Researcher: Which surface of the target does this nanobody cover?

Modeller: A mostly helical face of an ISL3 family transposase from Lactobacillaceae, where glutamines, threonines and acidic residues mix with a few hydrophobic side chains. All structures and outcomes here come from computer prediction, with nothing measured in an assay.

Researcher: The target sequence is: LNLQSTTYTLSERQKVQLVTMDLNAQYQTFVRRLFPNALIVFDRFHIVQLAGRALDHERLRVLKGINDHHDRNYKVLKSNWRLFHLAENQLETSQVKYYRGLNEYTTAQNVVDLGLKNFPQFAENYQTYQTILTFIRNRDRATLQQLVMNYRPNGTEMDTVMRTIQKNYLGIRNACLYDYSNGPLEGINRKIKELKRSYYGFSNLRHFFIRIKLIPA

The starting nanobody is: QVQLQESGGGLVQAGGSLRLSCAASGRTSSLNAMGWFRQAPGKEREFVTAITWVIGITNYADSVKGRFTISRDNAKNTAYLQMNSLKPEDTAVYYCAGSNRFQTLGESSINYWGQGTQVTVSS

In silico complex, binder last:
Amino acid sequence: LNLQSTTYTLSERQKVQLVTMDLNAQYQTFVRRLFPNALIVFDRFHIVQLAGRALDHERLRVLKGINDHHDRNYKVLKSNWRLFHLAENQLETSQVKYYRGLNEYTTAQNVVDLGLKNFPQFAENYQTYQTILTFIRNRDRATLQQLVMNYRPNGTEMDTVMRTIQKNYLGIRNACLYDYSNGPLEGINRKIKELKRSYYGFSNLRHFFIRIKLIPA
Amino acid sequence: QVQLQESGGGLVQAGGSLRLSCAASGRTSSLNAMGWFRQAPGKEREFVTAITWVIGITNYADSVKGRFTISRDNAKNTAYLQMNSLKPEDTAVYYCAGSNRFQTLGESSINYWGQGTQVTVSS
């Protein structure tokens, strides 16, 4: 490994215990060479973003199939998309408020229930999304394991999210095991960009994020 | 408007097995989890096990882990509790529970209760 363009020696890099990075980063081989003793941990919020997008795309697909824009299902799904992205324990279950599209006072939980009840595939993706939120937020390895074991493809974008989780299982499980904070990553990220250009010739690094945590002695 | 129909309770000797069933009917499209709670005489009702409906995520109380297995048949809207290696301490009224929520273990999240079925484990 040519180290001419770095301020860190191999022995310094060997002390790095943990590296965080985005899922689907094409630079895993480079990071493994740069930090040979580090565990790779994938950014768990990127997983939530992928699952949220898949859920929202299924919502939009359902909306496209509802011709009557005065239909209650259309109004619920159109106007209240943010509710479907909240963790289940954040949905209000007792305090009512007015929902203009429904012309009634009700709870956020009931609005979500209404949006799910007639659309089985959307409801399936909602459960998958909530399961992903649960294992990410609670660092629940058992839930992650069961989700991967039990998931059945249904022909939606959620299938792609689940394949990504399956392919990167160990790095995602590590995200459940380790609590890390944003350290002084800016200088290291700059040096990683320099090394990557020197060794691999990459032209655009704007979406490449890496965080490094030294585990205290 | 979900109704839960329980079956399968009874008397069994210690070390024996029983299988409980709970069939859901009515507006089951909002039913996202099913499970069992139990209440022994003089004790508070306690969580036993639950399963989420679509993915099948299971949770068990520590006291039954390894001995009890929950499963479901989505086509029949029915959950099953296989209870093996039964002990006298498992004696209780077992209540089927249904929830519109996922992954909650507390009674406050339960929307539908069955009538309860007696399980008695003799020494």
């Amino acid at each position: 490994l040519n180290l001419q363009s770095t301020t860190y020696t191999l022995s310094e890099r060997q002390k790095v215990q943990l590296v965080t990075m985005d899922l689907n980063a094409q630079y895993q081989t480079f990071v493994r060479r740069l930090f040979p003793n580090a565990l790779i941990v994938f950014d768990r919020f990127h997983i939530v973003q992928l699952a949220g997008r898949a859920l929202d795309h299924e919502r939009l697909r359902v909306l496209k199939g509802i011709n009557d824009h005065h239909d209650r299902n259309y109004k619920v799904l159109k106007s209240n998309w943010r509710l479907f992205h909240l963790a289940e324990n954040q949905l209000e279950t007792s305090q009512v408020k007015y929902y203009r599209g429904l012309n009634e006072y009700t709870t956020a939980q009931n609005v979500v229930d209404l949006g799910l009840k007639n659309f089985p595939q959307f409801a399936e993706n909602y459960q998958t999304y909530q399961t992903i939120l649960t294992f990410i937020r609670n660092r629940d390895r058992a839930t992650l394991q069961q989700l991967v074991m039990n998931y059945r493809p249904n022909g939606t974008e959620m299938d792609t999210v689940m394949r990504t989780i399956q392919k990167n299982y160990l790095g995602i499980r590590n995200a459940c095991l380790y609590d890390y904070s944003n350290g002084p990553l800016e200088g290291i990220n700059r040096k990683i960009k320099e090394l990557k250009r020197s060794y691999y010739g990459f032209s655009n690094l704007r979406h490449f994020f890496i965080r490094i945590k030294l585990i205290p002695a | 408007q979900v109704q839960l129909q329980e079956s399968g309770g009874g008397l069994v000797q210690a070390g024996g097995s029983l299988r409980l069933s709970c069939a859901a009917s009515g507006r089951t499209s909002s039913l996202n989890a099913m499970g069992w709670f139990r209440q022994a005489p003089g004790k508070e009702r306690e969580f036993v096990t639950a399963i989420t409906w679509v993915i099948g995520i299971t949770n068990y109380a520590d006291s039954v882990k390894g001995r009890f297995t929950i499963s479901r048949d989505n086509a029949k809207n029915t959950a099953y509790l296989q209870m093996n290696s039964l002990k006298p301490e498992d004696t209780a009224v077992y209540y089927c529970a249904g929830s519109n929520r996922f992954q909650t273990l507390g009674e406050s999240s339960i929307n539908y209760w069955g009538q309860g079925t007696q399980v008695t484990v003799s020494s």

Numbering runs sequentially along each chain, with no antibody scheme. Each variant is compared with the parent, the best design so far. What does I57->N in the binder's CDR2 do?

Modeller: It ranks far worse. I57 rests against the target's T131, Q146 and L147, and a polar amide probably replaces that hydrophobic packing poorly. The variant has no reliable predicted placement, so I57 stays.

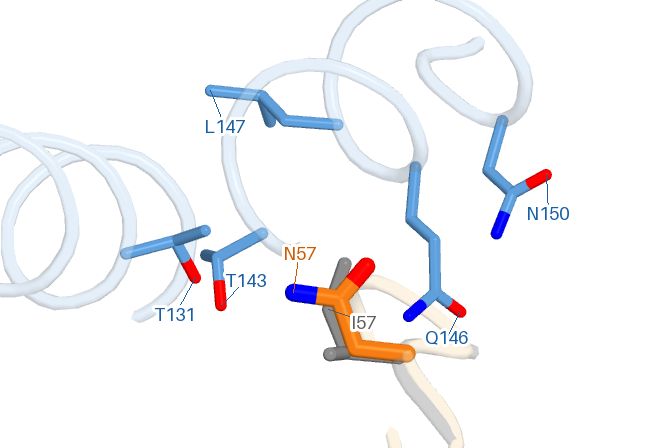
I57->N overlaid on the parent's pose, with the old side chain gray, the new one orange, and target residues including T131, Q146 and L147 blue. In every panel, a dashed line is a polar contact in that particular model; only those that persist from model to model count as bonds in the text.

Researcher: And N111->D in CDR3?

Modeller: Predicted binding is sharply reduced, and the swap is dropped. N111 has no consistent contact with the target and the variant's pose is uncertain, so contacts don't explain this.

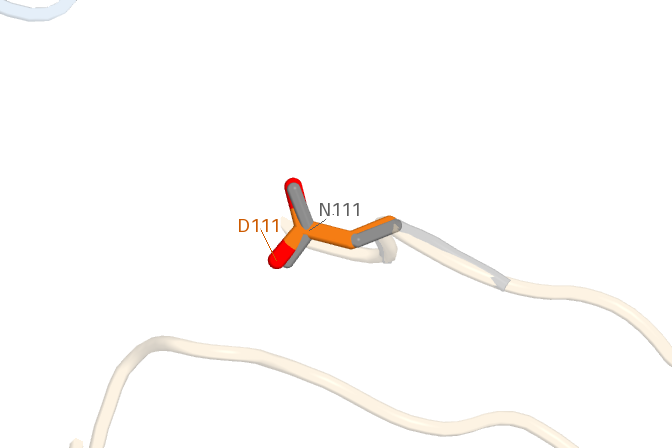
N111->D overlaid on the parent's pose, with no target residue close enough to draw.

Researcher: What about N100->R with R101->K, both in CDR3?

Modeller: The pair ranks better and is carried forward. N100 only grazes target E88 and D113, whereas R100 forms a salt bridge with D113, hydrogen-bonds to target N110 and lies against Q109. K101 keeps the old arginine's packing on E88, adding hydrogen bonds to that residue's backbone and to Q109. Positive charge plausibly suits this acidic patch, but neither swap can be credited alone.

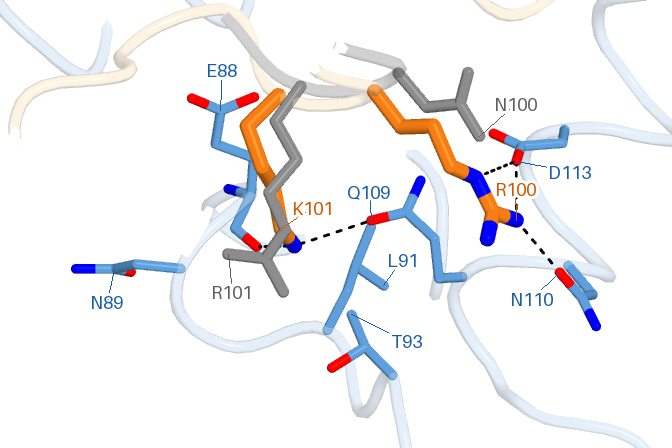
N100->R and R101->K with target E88, Q109, N110 and D113.

Researcher: How does F102->Y in CDR3 fare?

Modeller: Predicted binding is essentially unchanged, so the parent keeps F102. Both rings touch target E88 and Q127, and the backbone hydrogen bond to E88 persists. Tyrosine gives up packing on target Y126 and Q130 at no evident cost.

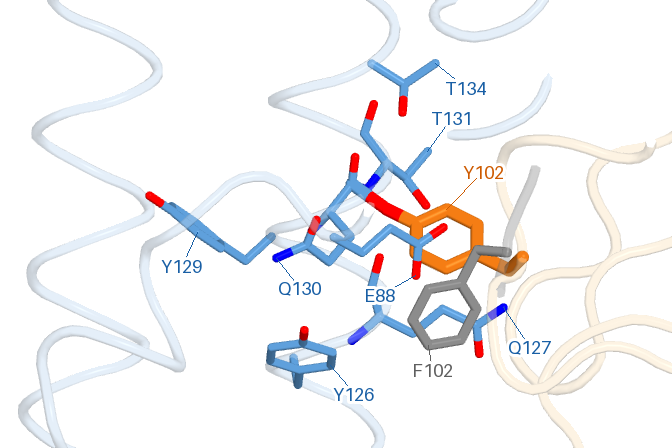
F102->Y with target E88, Y126, Q127 and Q130.

Researcher: What happens with I57->L?

Modeller: It is expected to hurt badly and is discarded. Leucine still touches target T131 and Q146 but misses L147, and the binder's R100 loses its hydrogen bond to target N110. Since leucine is similarly hydrophobic, shape seems to matter here.

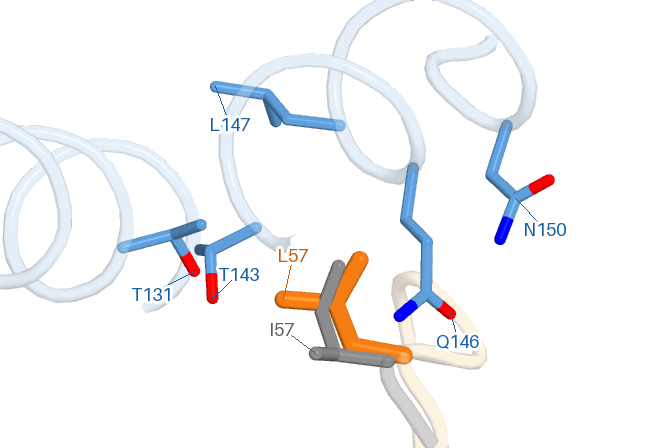
I57->L with target T131, Q146 and L147.

Researcher: And I57->F?

Modeller: This variant ranks far worse than the parent, which stays. No dependable pose emerges, but the ring may be too bulky for the space isoleucine fills among target T131, Q146 and L147.

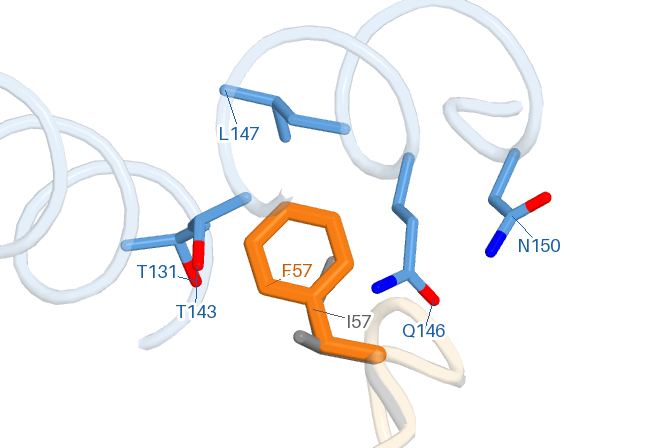
I57->F overlaid on the parent's pose, near target T131, Q146 and L147.

Researcher: Suppose I57->V comes with F102->L?

Modeller: That variant is predicted to bind much more weakly, and neither swap is kept. V57 touches target T143 and Q146 but loses T131 and L147, while L102 loses target Y126 and Q127. The binder's I55 also lets go of Q127, although its N32 gains contact there. Both smaller side chains may fill their sites less well, but their effects can't be separated.

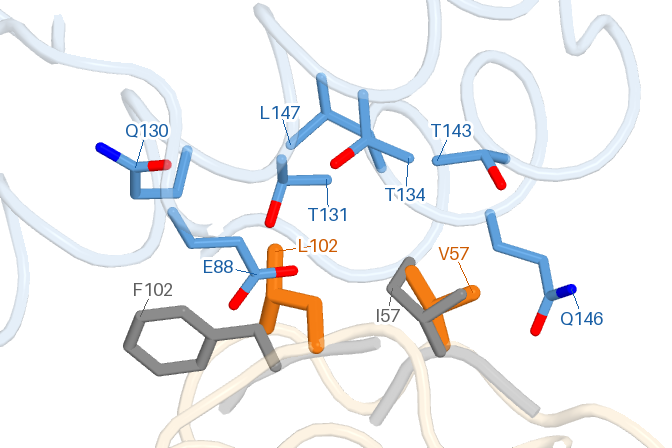
I57->V and F102->L with target E88, Q130, T143 and Q146.

Researcher: What does I57->R do?

Modeller: Predicted binding is greatly reduced, so isoleucine remains. The variant can't be placed with confidence. A long, charged side chain presumably fits poorly where isoleucine meets target T131 and L147.

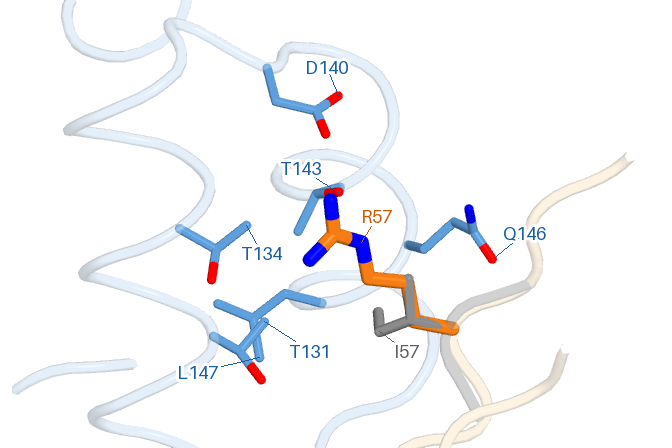
I57->R overlaid on the parent's pose, near target T131, D140, Q146 and L147.

Researcher: And K101->D in CDR3?

Modeller: It ranks far worse, and K101 stays. Lysine hydrogen-bonds to target Q109 and the backbone of E88. Aspartate is shorter and would bring negative charge near E88, a likely penalty, though there is no trustworthy pose to confirm it.

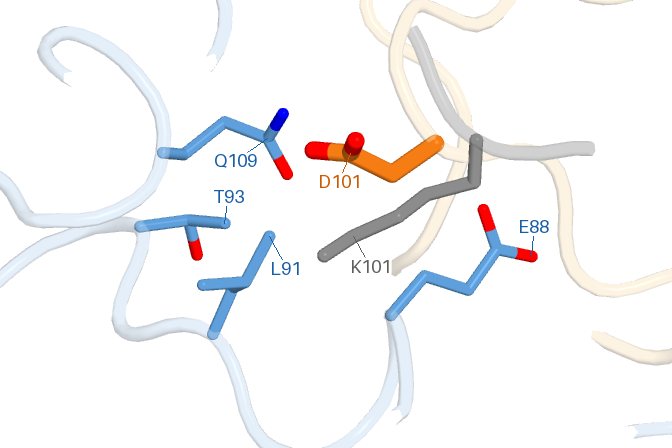
K101->D overlaid on the parent's pose, near target E88 and Q109.

Researcher: What about V54->F in CDR2?

Modeller: Predicted binding is improved, making this the new parent. F54 keeps valine's packing on target E124 and Q127 and its backbone hydrogen bond to Q127, and also reaches A123. The binder's T52 gains a hydrogen bond to Q127, while its F102 loses contact with target Q130. The larger ring probably helps by covering more of the helix.

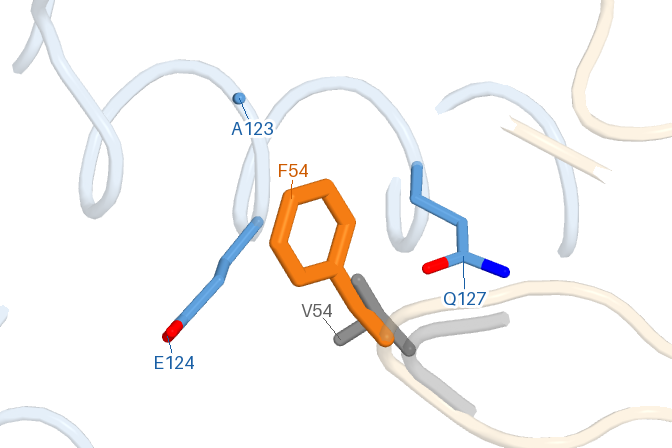
V54->F with target A123, E124 and Q127.

Researcher: How does N32->F in CDR1 fare?

Modeller: It is expected to hurt and isn't kept. N32 has no steady partner, whereas F32 touches target L116 and A123 and makes a backbone hydrogen bond to Q127. However, the hydrogen bonds from binder T52 to target Q127 and from binder R100 to target N110 disappear. Those losses may outweigh the new packing.

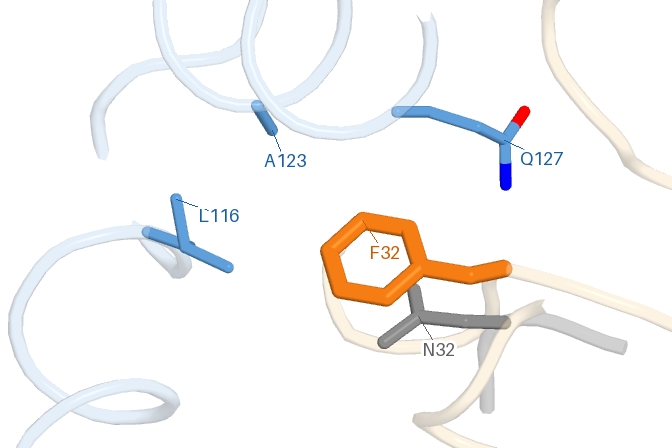
N32->F with target L116, A123 and Q127.

Researcher: And F102->W with L105->V, both in CDR3?

Modeller: Together they rank worse, so the parent stands. W102 keeps its contacts with target E88 but loses Y126 and Q127, and the binder's R100 loses its bond to target N110. Position 105 has no steady target contact either way. Tryptophan may be too large, but the swap at 105 could also contribute.

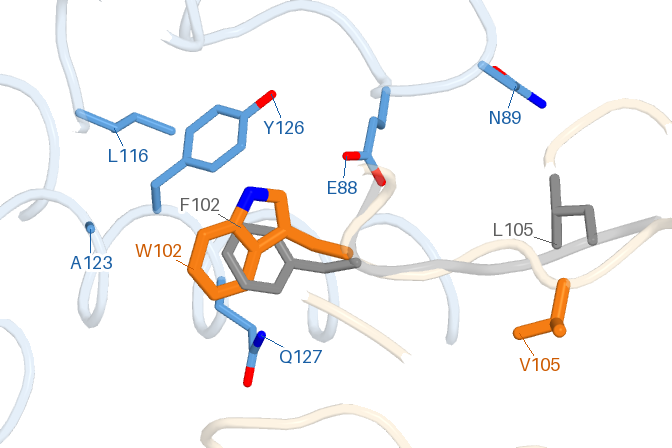
F102->W and L105->V with target E88, Y126 and Q127.

Researcher: What about R100->Y with F102->M?

Modeller: Predicted binding is reduced, and both are set aside. Y100 only brushes target D113, giving up arginine's salt bridge and its contacts with Q109 and N110. M102 trades packing on target E88 and Y126 for Q130 and T131, and the binder's K101 stops packing against E88. The missing salt bridge is a plausible cause, though this pair doesn't isolate it.

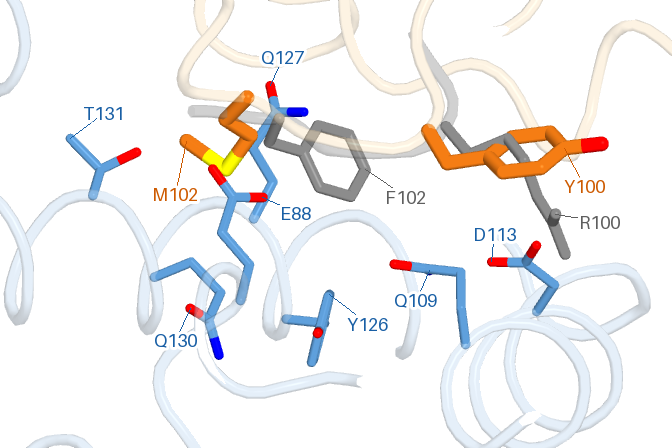
R100->Y and F102->M with target E88, D113, Q127, Q130 and T131.

Researcher: What does F102->Y do on the current parent?

Modeller: Here it is predicted to bind more tightly, and it is carried forward. Y102 keeps contact with target Y126 and Q127 and exchanges packing on E88 for L116 and A123. It makes backbone hydrogen bonds to both E88 and Q127, and the binder's N32 adds one to Q127. These gains apparently outweigh the lost bonds from binder R100 to target N110 and from binder K101 to the E88 backbone. The same swap is neutral with V54 in the binder, so its benefit seems to depend on F54.

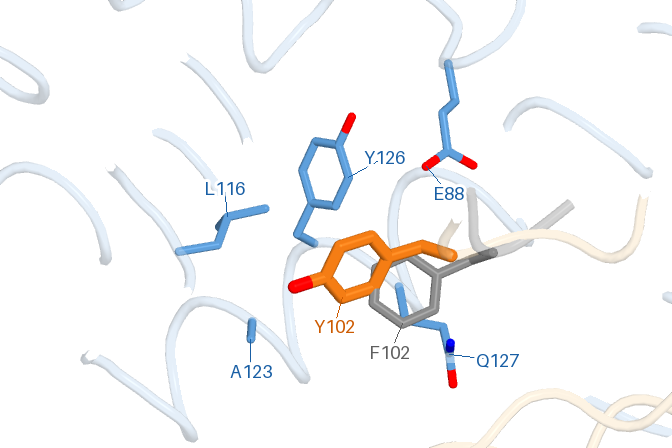
F102->Y with target E88, L116, A123, Y126 and Q127.

Researcher: And Y102->E?

Modeller: It ranks far worse, so Y102 stays. The pose is unreliable, but glutamate lacks the ring that lies against target L116, A123 and Y126, and target E88 may repel it.

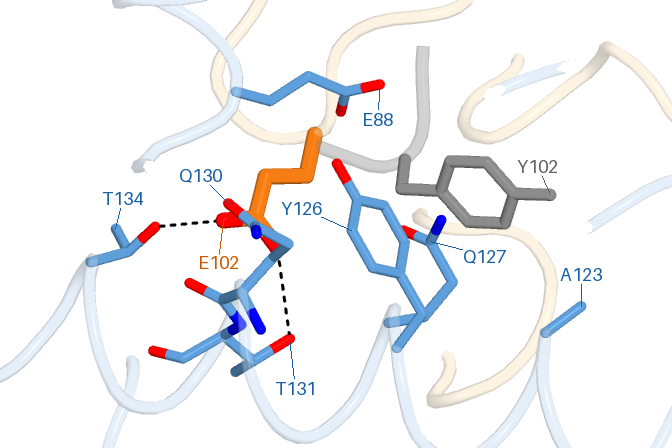
Y102->E overlaid on the parent's pose, near target E88, A123, Y126 and Q127.

Researcher: Which design is best overall?

Modeller: The one carrying V54->F, N100->R, R101->K and F102->Y. It ranks far better than the start, and its interface is predicted with confidence. Its sequence is: QVQLQESGGGLVQAGGSLRLSCAASGRTSSLNAMGWFRQAPGKEREFVTAITWFIGITNYADSVKGRFTISRDNAKNTAYLQMNSLKPEDTAVYYCAGSRKYQTLGESSINYWGQGTQVTVSS

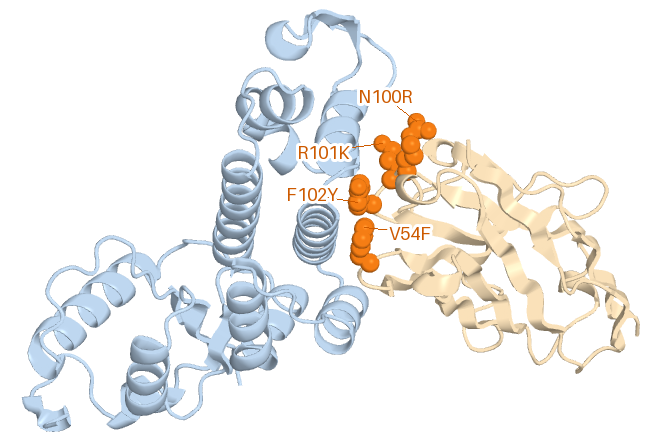
The final complex, with the target pale blue, the binder pale orange and side chains that differ from the start as orange spheres.

Researcher: So what does this target want from a binder?

Modeller: The predictions favor CDR2 and CDR3 meeting around target Q127, which hydrogen-bonds with binder residues 32, 52, 54, 55 and 102. Aromatic side chains suit that helix, specifically phenylalanine at binder position 54 together with tyrosine at 102. At 57 they favor isoleucine against target T131, Q146 and L147, with the neighboring binder residues hydrogen-bonding to Q146 and N150. For the acidic patch at target D113 and E88, they favor the pairing of arginine at 100 and lysine at 101.

They disfavor every replacement tried at binder position 57, even leucine, along with acidic residues at 101, 102 or 111 and phenylalanine at 32. Leucine, methionine and tryptophan at 102, valine at 57 or 105 and tyrosine at 100 also look unpromising, though each appears only alongside another swap.